A nanobody against a PqqD family protein

The surface that this nanobody covered had a hydrophobic strand with an available backbone edge and, beside it, a helical face mixing nonpolar and charged side chains. It belonged to our target, the PqqD family protein of the HPr-rel-A system from Neptunomonas qingdaonensis. Every structure and binding outcome here was a computed prediction, with nothing measured.

The target sequence was: MCLINMVDDSSSVFYSSVINMSTALVSIFDDMAVVHEPECDKVRVLSKSVVTVLDYLNRGNKAEDQMLELIGKYCLSLSVHEKNQDESKAYLQHLIEQGIIKKLHDSL

The starting nanobody, numbered sequentially rather than by an antibody scheme, was: QVQLQESGGGLVQPGGSLRLSCAASGDISNLVSMGWYRQSPGKQRELVATIYGSGIPAHVYSVKGRFTISRENAKNAWYLQMNSLKPEDTGVYYCHAEFLGGGESWGQGTQVTVSS

Predicted structure:
Amino acid sequence: MCLINMVDDSSSVFYSSVINMSTALVSIFDDMAVVHEPECDKVRVLSKSVVTVLDYLNRGNKAEDQMLELIGKYCLSLSVHEKNQDESKAYLQHLIEQGIIKKLHDSL
Amino acid sequence: QVQLQESGGGLVQPGGSLRLSCAASGDISNLVSMGWYRQSPGKQRELVATIYGSGIPAHVYSVKGRFTISRENAKNAWYLQMNSLKPEDTGVYYCHAEFLGGGESWGQGTQVTVSS
């Protein structure tokens, strides 16, 4: 029974792409990308910056500090000042709410 | 630091095919993407296709279905297969790499001419 005192540190928060980027069809126009998932016939319009972040997730799942660094660099115009962490967290949450990135430790 | 060398350009008739190659020398471990741009006479340089570091290809809409970007991992080489070529595909094609931290490299360009 693992209900007793869920205080252990064994569950780390990792993030992955909801989009299977290995099979996605990506078309570019200007600074945007159209991402088509043929398995589920979904089409999304994303910035190229978000596609870059998803490409890094396609290389392997990322811990939260790695995600915040990627989002800060590619989605928030690369200011490596102290404000970036709060903005990066908000942007990460936005991508999760839009169904683009998912948390893994929440037992899916 | 990373140097890019294109090859494979030339003269071809409409409807024909060409395969462009780009070889990278140097350390590409921090590559964000590799792409092909083209510049037609009197126009600005425009993206044609890109492939991301994990191997995901992307093409601009106007060449989708005719051009295919691909990667040969073992050789640090990238290719642009150009099929069903049209006179409007004429231009100088440049290989381009973008790296983590914002650095970039360009090849010297290779001429593609589609003419009868």

Most contacts came from the binder's CDR2. Its Tyr52 lay against target Val51 and Asp55, its Gly53 and Ser54 hydrogen-bonded to that aspartate, and its Ala58 and His59 ran along the target strand. We compare each design with the reference, meaning the best design so far, initially this one.

The first design put asparagine in place of binder Tyr52 and methionine in place of Ile56, and it was predicted to bind far worse. The isoleucine had rested on target Met21, Asp55 and Asn58, so both mutations altered packing around the aspartate. No reliable pose emerged, and neither mutation could be blamed alone.

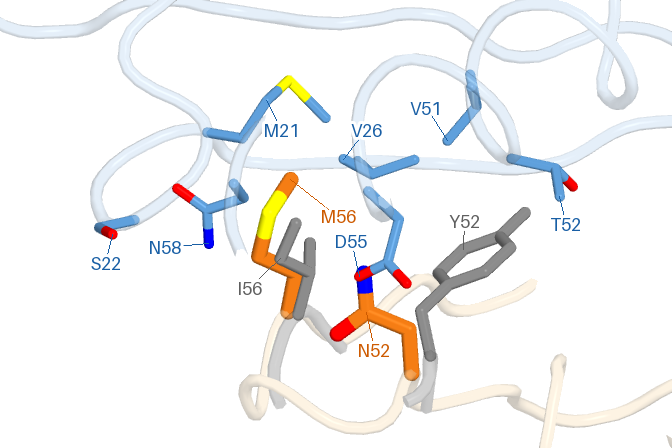
Binder Asn52 and Met56 are laid onto the earlier pose near target Met21, Val51 and Asp55, with old side chains gray, new ones orange and target residues blue. These views use one predicted model apiece and draw its polar contacts as dashes; the text goes by what most predictions agree on, which may be fewer bonds.

With asparagine in place of binder Leu31 and leucine in place of Tyr52, predicted affinity fell steeply. Leu31 had bonded to target Arg59 through its backbone, which asparagine could also supply. That made the lost ring a plausible culprit, though there was no trustworthy pose to check.

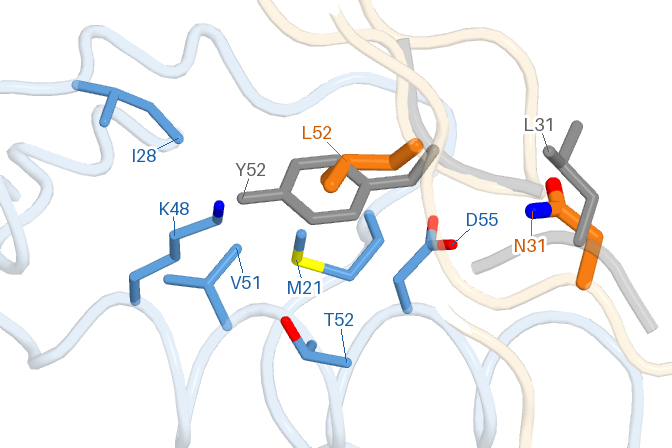
Binder Asn31 and Leu52 are shown with target Val51, Thr52 and Asp55.

Threonine in place of binder Tyr52, on its own, greatly weakened the modelled interaction. The binder could not be placed with confidence. Presumably a short, branched side chain could not cover target Val51 and Asp55 as the broad ring had.

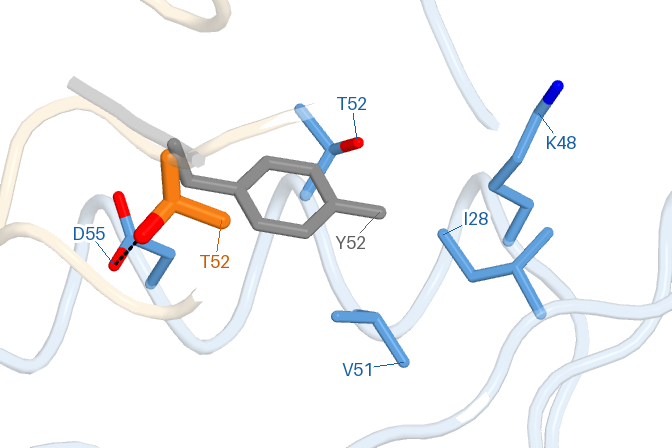
Threonine in place of binder Tyr52 is shown with target Val51 and Asp55.

If arginine stood in place of binder Tyr52, binding was likely to be much poorer. You might expect a salt bridge to target Asp55, but no convincing pose appeared, suggesting that charge was no substitute for the tyrosine's packing.

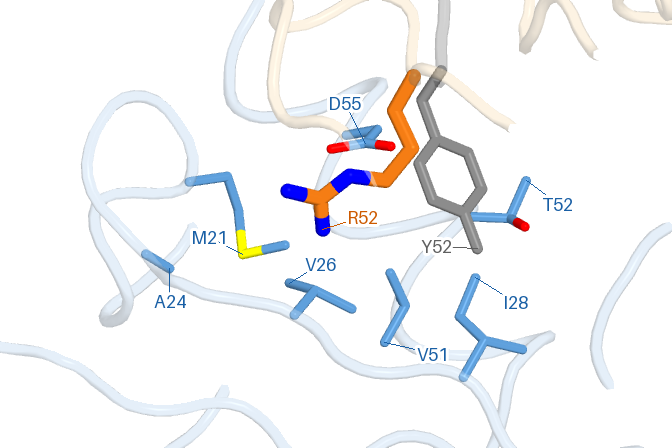
Arginine in place of binder Tyr52 is shown with target Ile28, Val51 and Asp55.

For the design with alanine in place of both binder Val32 and Gly53, computed binding was far worse. The valine had only grazed the helical face, while the glycine's backbone had bonded to target Asp55. An added methyl group may have crowded that turn, but the pose was uncertain and the two effects were inseparable.

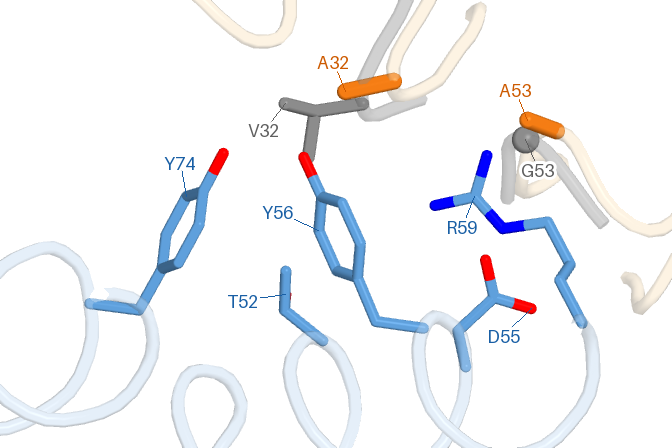
Binder Ala32 and Ala53 are shown with target Asp55, Tyr56 and Arg59.

Aspartate in place of binder Leu100 brought an improvement in predicted affinity. In CDR3, the leucine had leaned on target Tyr74. The aspartate hydrogen-bonded to that tyrosine and formed a salt bridge with target Lys73, so a carboxylate apparently suited this polar, positively charged spot. This design became the reference.

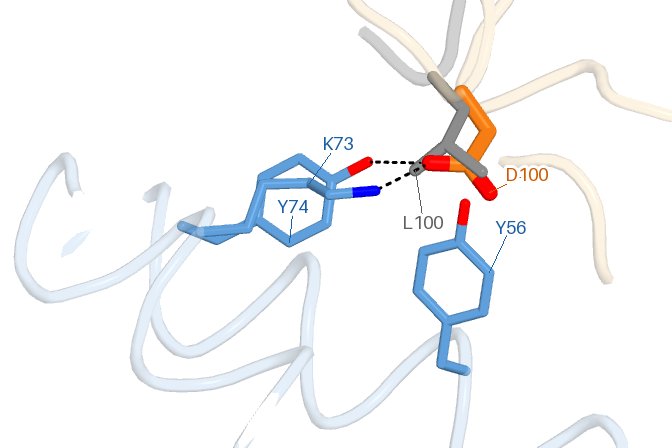
Aspartate in place of binder Leu100 is shown with target Tyr56, Lys73 and Tyr74.

The thing to know about arginine in place of binder Tyr52, now alongside Asp100, is that it again sharply weakened the predicted interaction. No dependable pose was found. The gain in CDR3 seemingly could not offset losing the ring against target Val51 and Asp55.

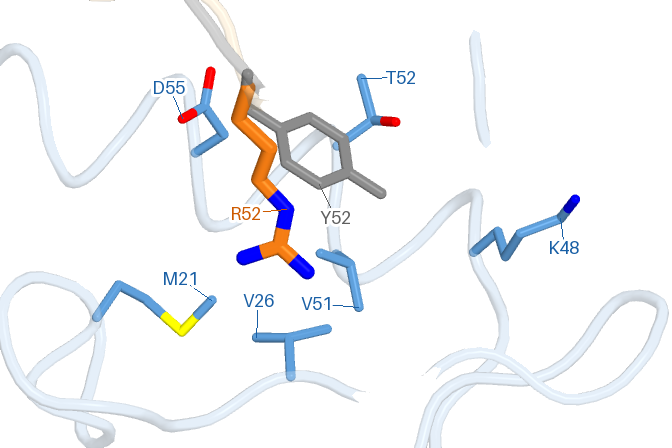
Binder Arg52 is laid onto the earlier pose near target Val51 and Asp55.

With isoleucine in place of binder Leu31 and valine in place of Ile56, binding was expected to be much poorer. The old residues had bonded to target Arg59 and packed around target Met21, respectively. Both changes were conservative, and without a credible pose the contacts could not explain the drop.

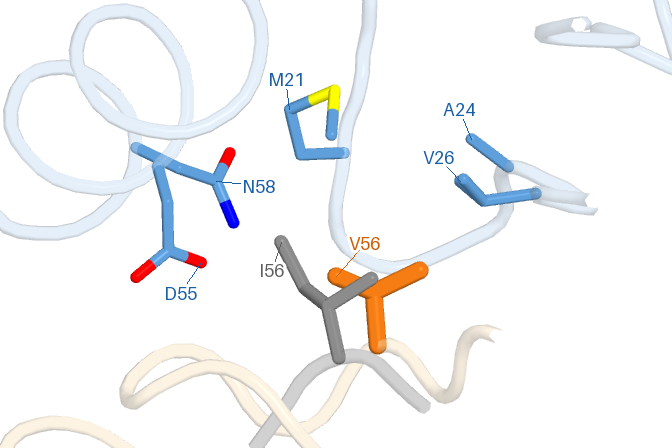
Valine in place of binder Ile56 is shown with target Met21, Asp55 and Asn58.

The design with valine in place of binder Ile56 and serine in place of Glu98 was predicted to bind far worse. The binder adopted a different pose, in which the valine left target Met21, Asp55 and Asn58 and merely brushed target Ser27 and Phe29. Binder position 98 had no consistent contact before or after, and the cause of the shift was unclear.

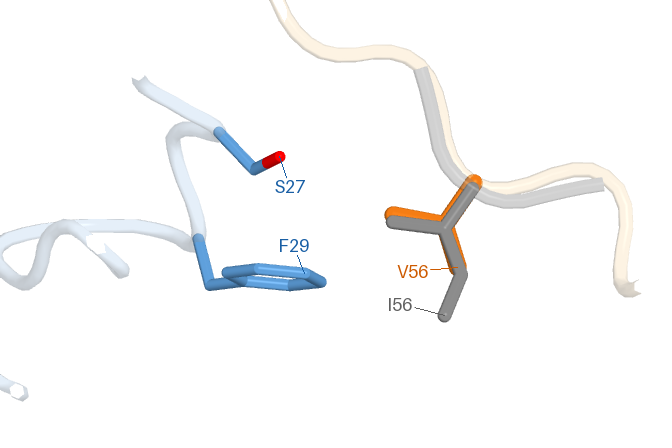
Binder Val56 is shown near target Ser27 and Phe29, with the old binder laid onto the new pose.

Arginine in place of binder Leu31 and tryptophan in place of Ser54 gave a large decline in computed affinity. Position 31 lost its bond to target Arg59. The tryptophan kept the backbone bond to target Asp55 and lay against Asp55, Tyr56 and Arg59, but the serine's side-chain bonds to target Asp55 and Asn58 vanished. Binder Ile56 also left target Asn58, while binder Tyr52 gained target Thr52. The extra packing apparently did not repay the lost polar contacts.

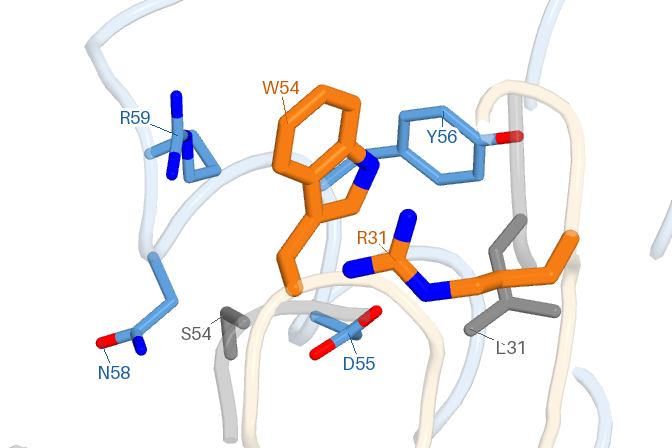
Binder Trp54 and Arg31 are shown with target Asp55, Tyr56, Asn58 and Arg59.

Leucine in place of binder Ala58 severely weakened the modelled interaction. The alanine's methyl group had nestled against target Val26 and Ile28. Although that patch was hydrophobic, it probably lacked room for leucine, and the design found no reliable pose.

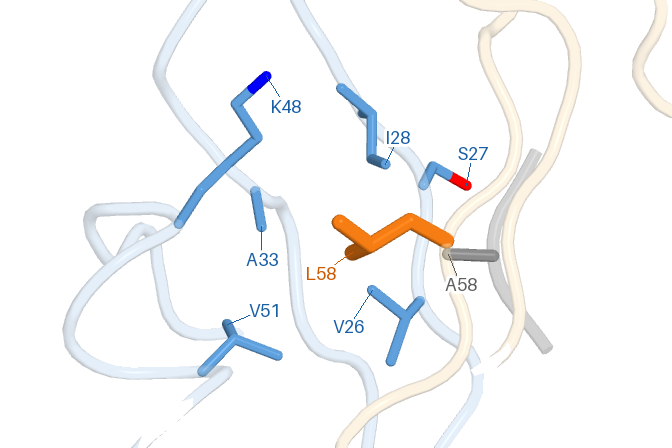
Binder Leu58 is laid onto the earlier pose near target Val26, Ile28 and Val51.

If arginine stood in place of binder Thr50 and alanine in place of Pro57, binding was likely to be poorer. Before and after, these positions only skimmed target Ile28 and Val26, respectively. Binder Ile56 lost its packing against target Asn58, perhaps reflecting a shift in the loop.

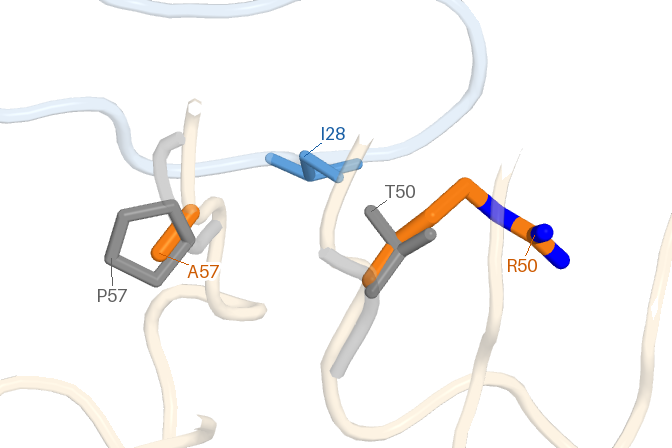
Binder Arg50 and Ala57 are shown with target Ile28.

For the design with serine in place of both binder Glu98 and Gly101, predicted binding was better. The glycine had lightly touched target Lys73, and neither serine made a lasting contact. Binder Asp100 gave up its salt bridge and its bond to target Tyr74, gaining a backbone hydrogen bond to target Lys73. Those contacts did not readily explain the gain, though CDR3 may have settled differently. Both serines joined the reference.

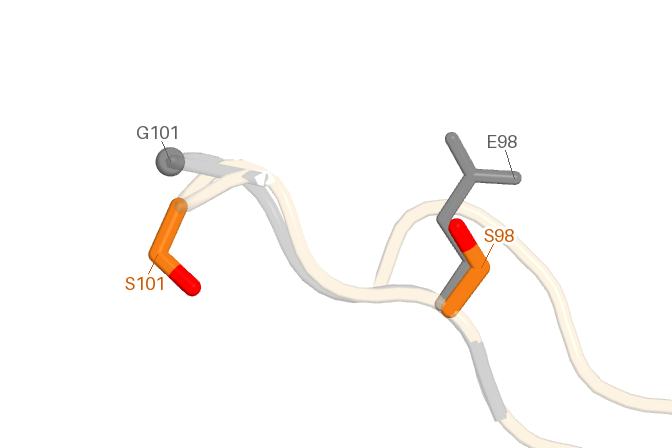
Binder Ser98 and Ser101 are shown with no target residue close enough to draw.

With phenylalanine in place of binder Tyr52 and leucine in place of Ile56, predicted affinity dropped far below the reference. Only a hydroxyl was removed and a branch moved, yet the pose became uncertain. The packing around target Met21, Val51 and Asp55 may have depended on exact shape, with either mutation potentially responsible.

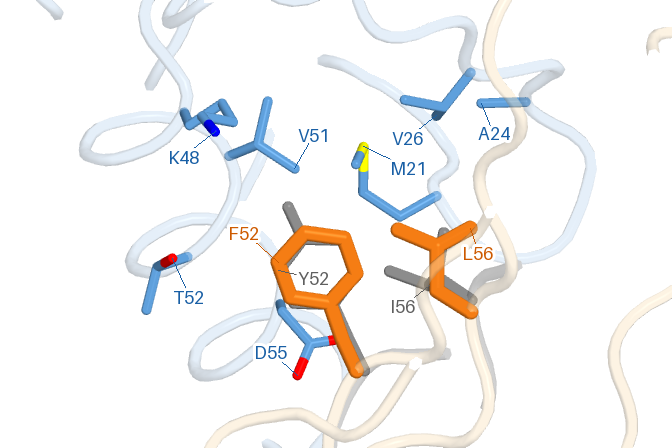
Binder Phe52 and Leu56 are shown with target Met21, Val51 and Asp55.

Isoleucine in place of binder Leu31, this time alone, left the computed interaction about the same. The bond to target Arg59 survived, as a backbone contact reasonably might, and binder Tyr52 picked up packing against target Thr52. The reference kept its leucine.

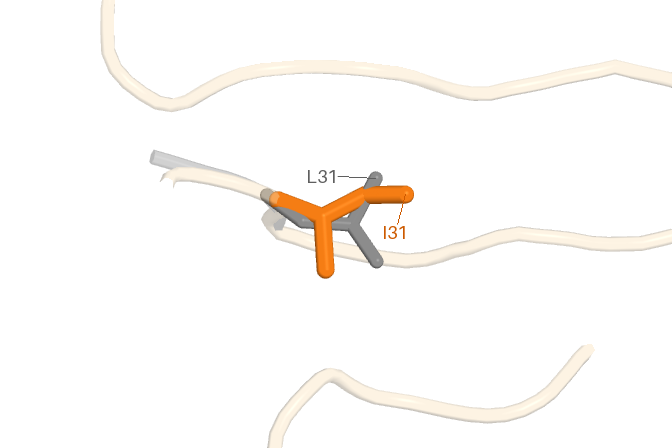
Isoleucine in place of binder Leu31 is shown with no target residue near enough to draw.

With leucine in place of binder Ser54 and serine in place of Gly55, binding was expected to be far poorer. Leucine had no hydroxyl to offer target Asp55 and Asn58, and the glycine, which scarcely met the aspartate, may have helped the loop turn. There was no dependable pose to test either idea.

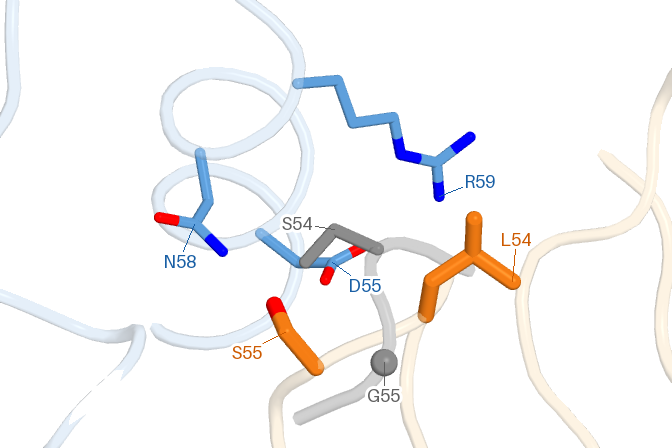
Binder Leu54 and Ser55 are laid onto the earlier pose near target Asp55, Asn58 and Arg59.

The design with aspartate in place of binder Ser33 and valine in place of Ile56 was predicted to bind better. The smaller valine held on to target Met21 while releasing Asp55 and Asn58. Position 33 made no stable contact in either form, but neighbouring binder Val32 gained a backbone hydrogen bond to target Arg59. CDR1 may have adjusted, though neither mutation could take sole credit. Both were carried forward.

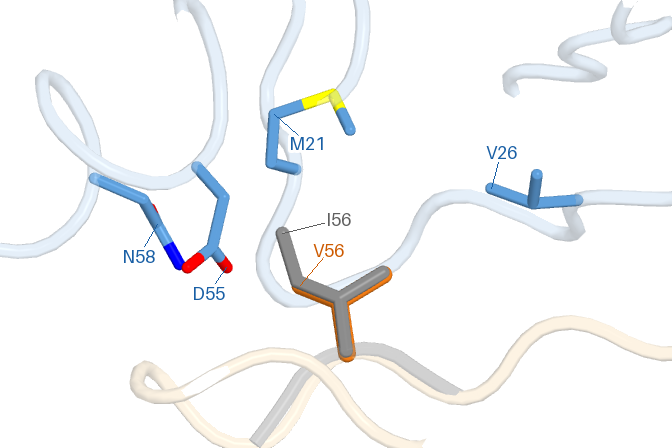
Valine in place of binder Ile56 is shown with target Met21, Val26, Asp55 and Asn58.

That design was the best overall, predicted to bind far better than the start, and it carried Asp33, Val56, Ser98, Asp100 and Ser101. Its sequence was: QVQLQESGGGLVQPGGSLRLSCAASGDISNLVDMGWYRQSPGKQRELVATIYGSGVPAHVYSVKGRFTISRENAKNAWYLQMNSLKPEDTGVYYCHASFDSGGESWGQGTQVTVSS

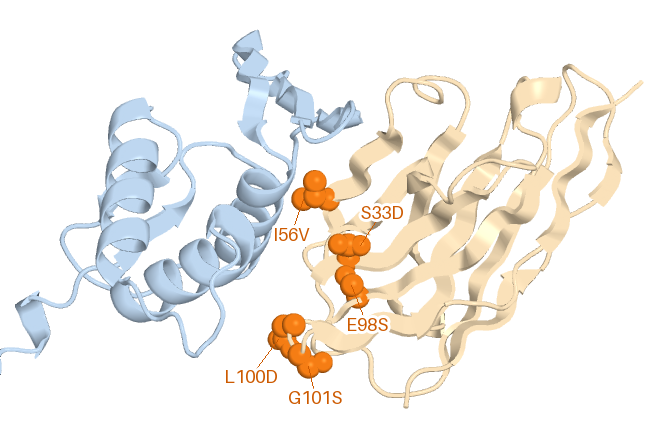
The final complex shows the target in pale blue and the binder in pale orange, with side chains that differ from the start as orange spheres.

So what did this target want? On the helical face, the predictions favored tyrosine at binder position 52 against target Val51 and Asp55, then a compact glycine-serine-glycine turn bonding to target Asp55 and Asn58. They favored a branched hydrophobic residue, isoleucine or valine, at binder position 56 against target Met21. Along the strand, they favored a small alanine at binder position 58, with the backbones of binder His59 and Tyr61 pairing with the target's and binder Leu47 and Val60 covering target Ile28. At the edges, they favored backbone bonds from binder positions 31 and 32 to target Arg59, and aspartate at binder position 100 near target Lys73.

The predictions disfavored every design that replaced binder Tyr52 or added bulk at positions 54 or 58. They also warned against judging a mutation apart from its neighbours, since binder Val56 and Ser98 fared very badly as a pair and yet both belonged to the best design.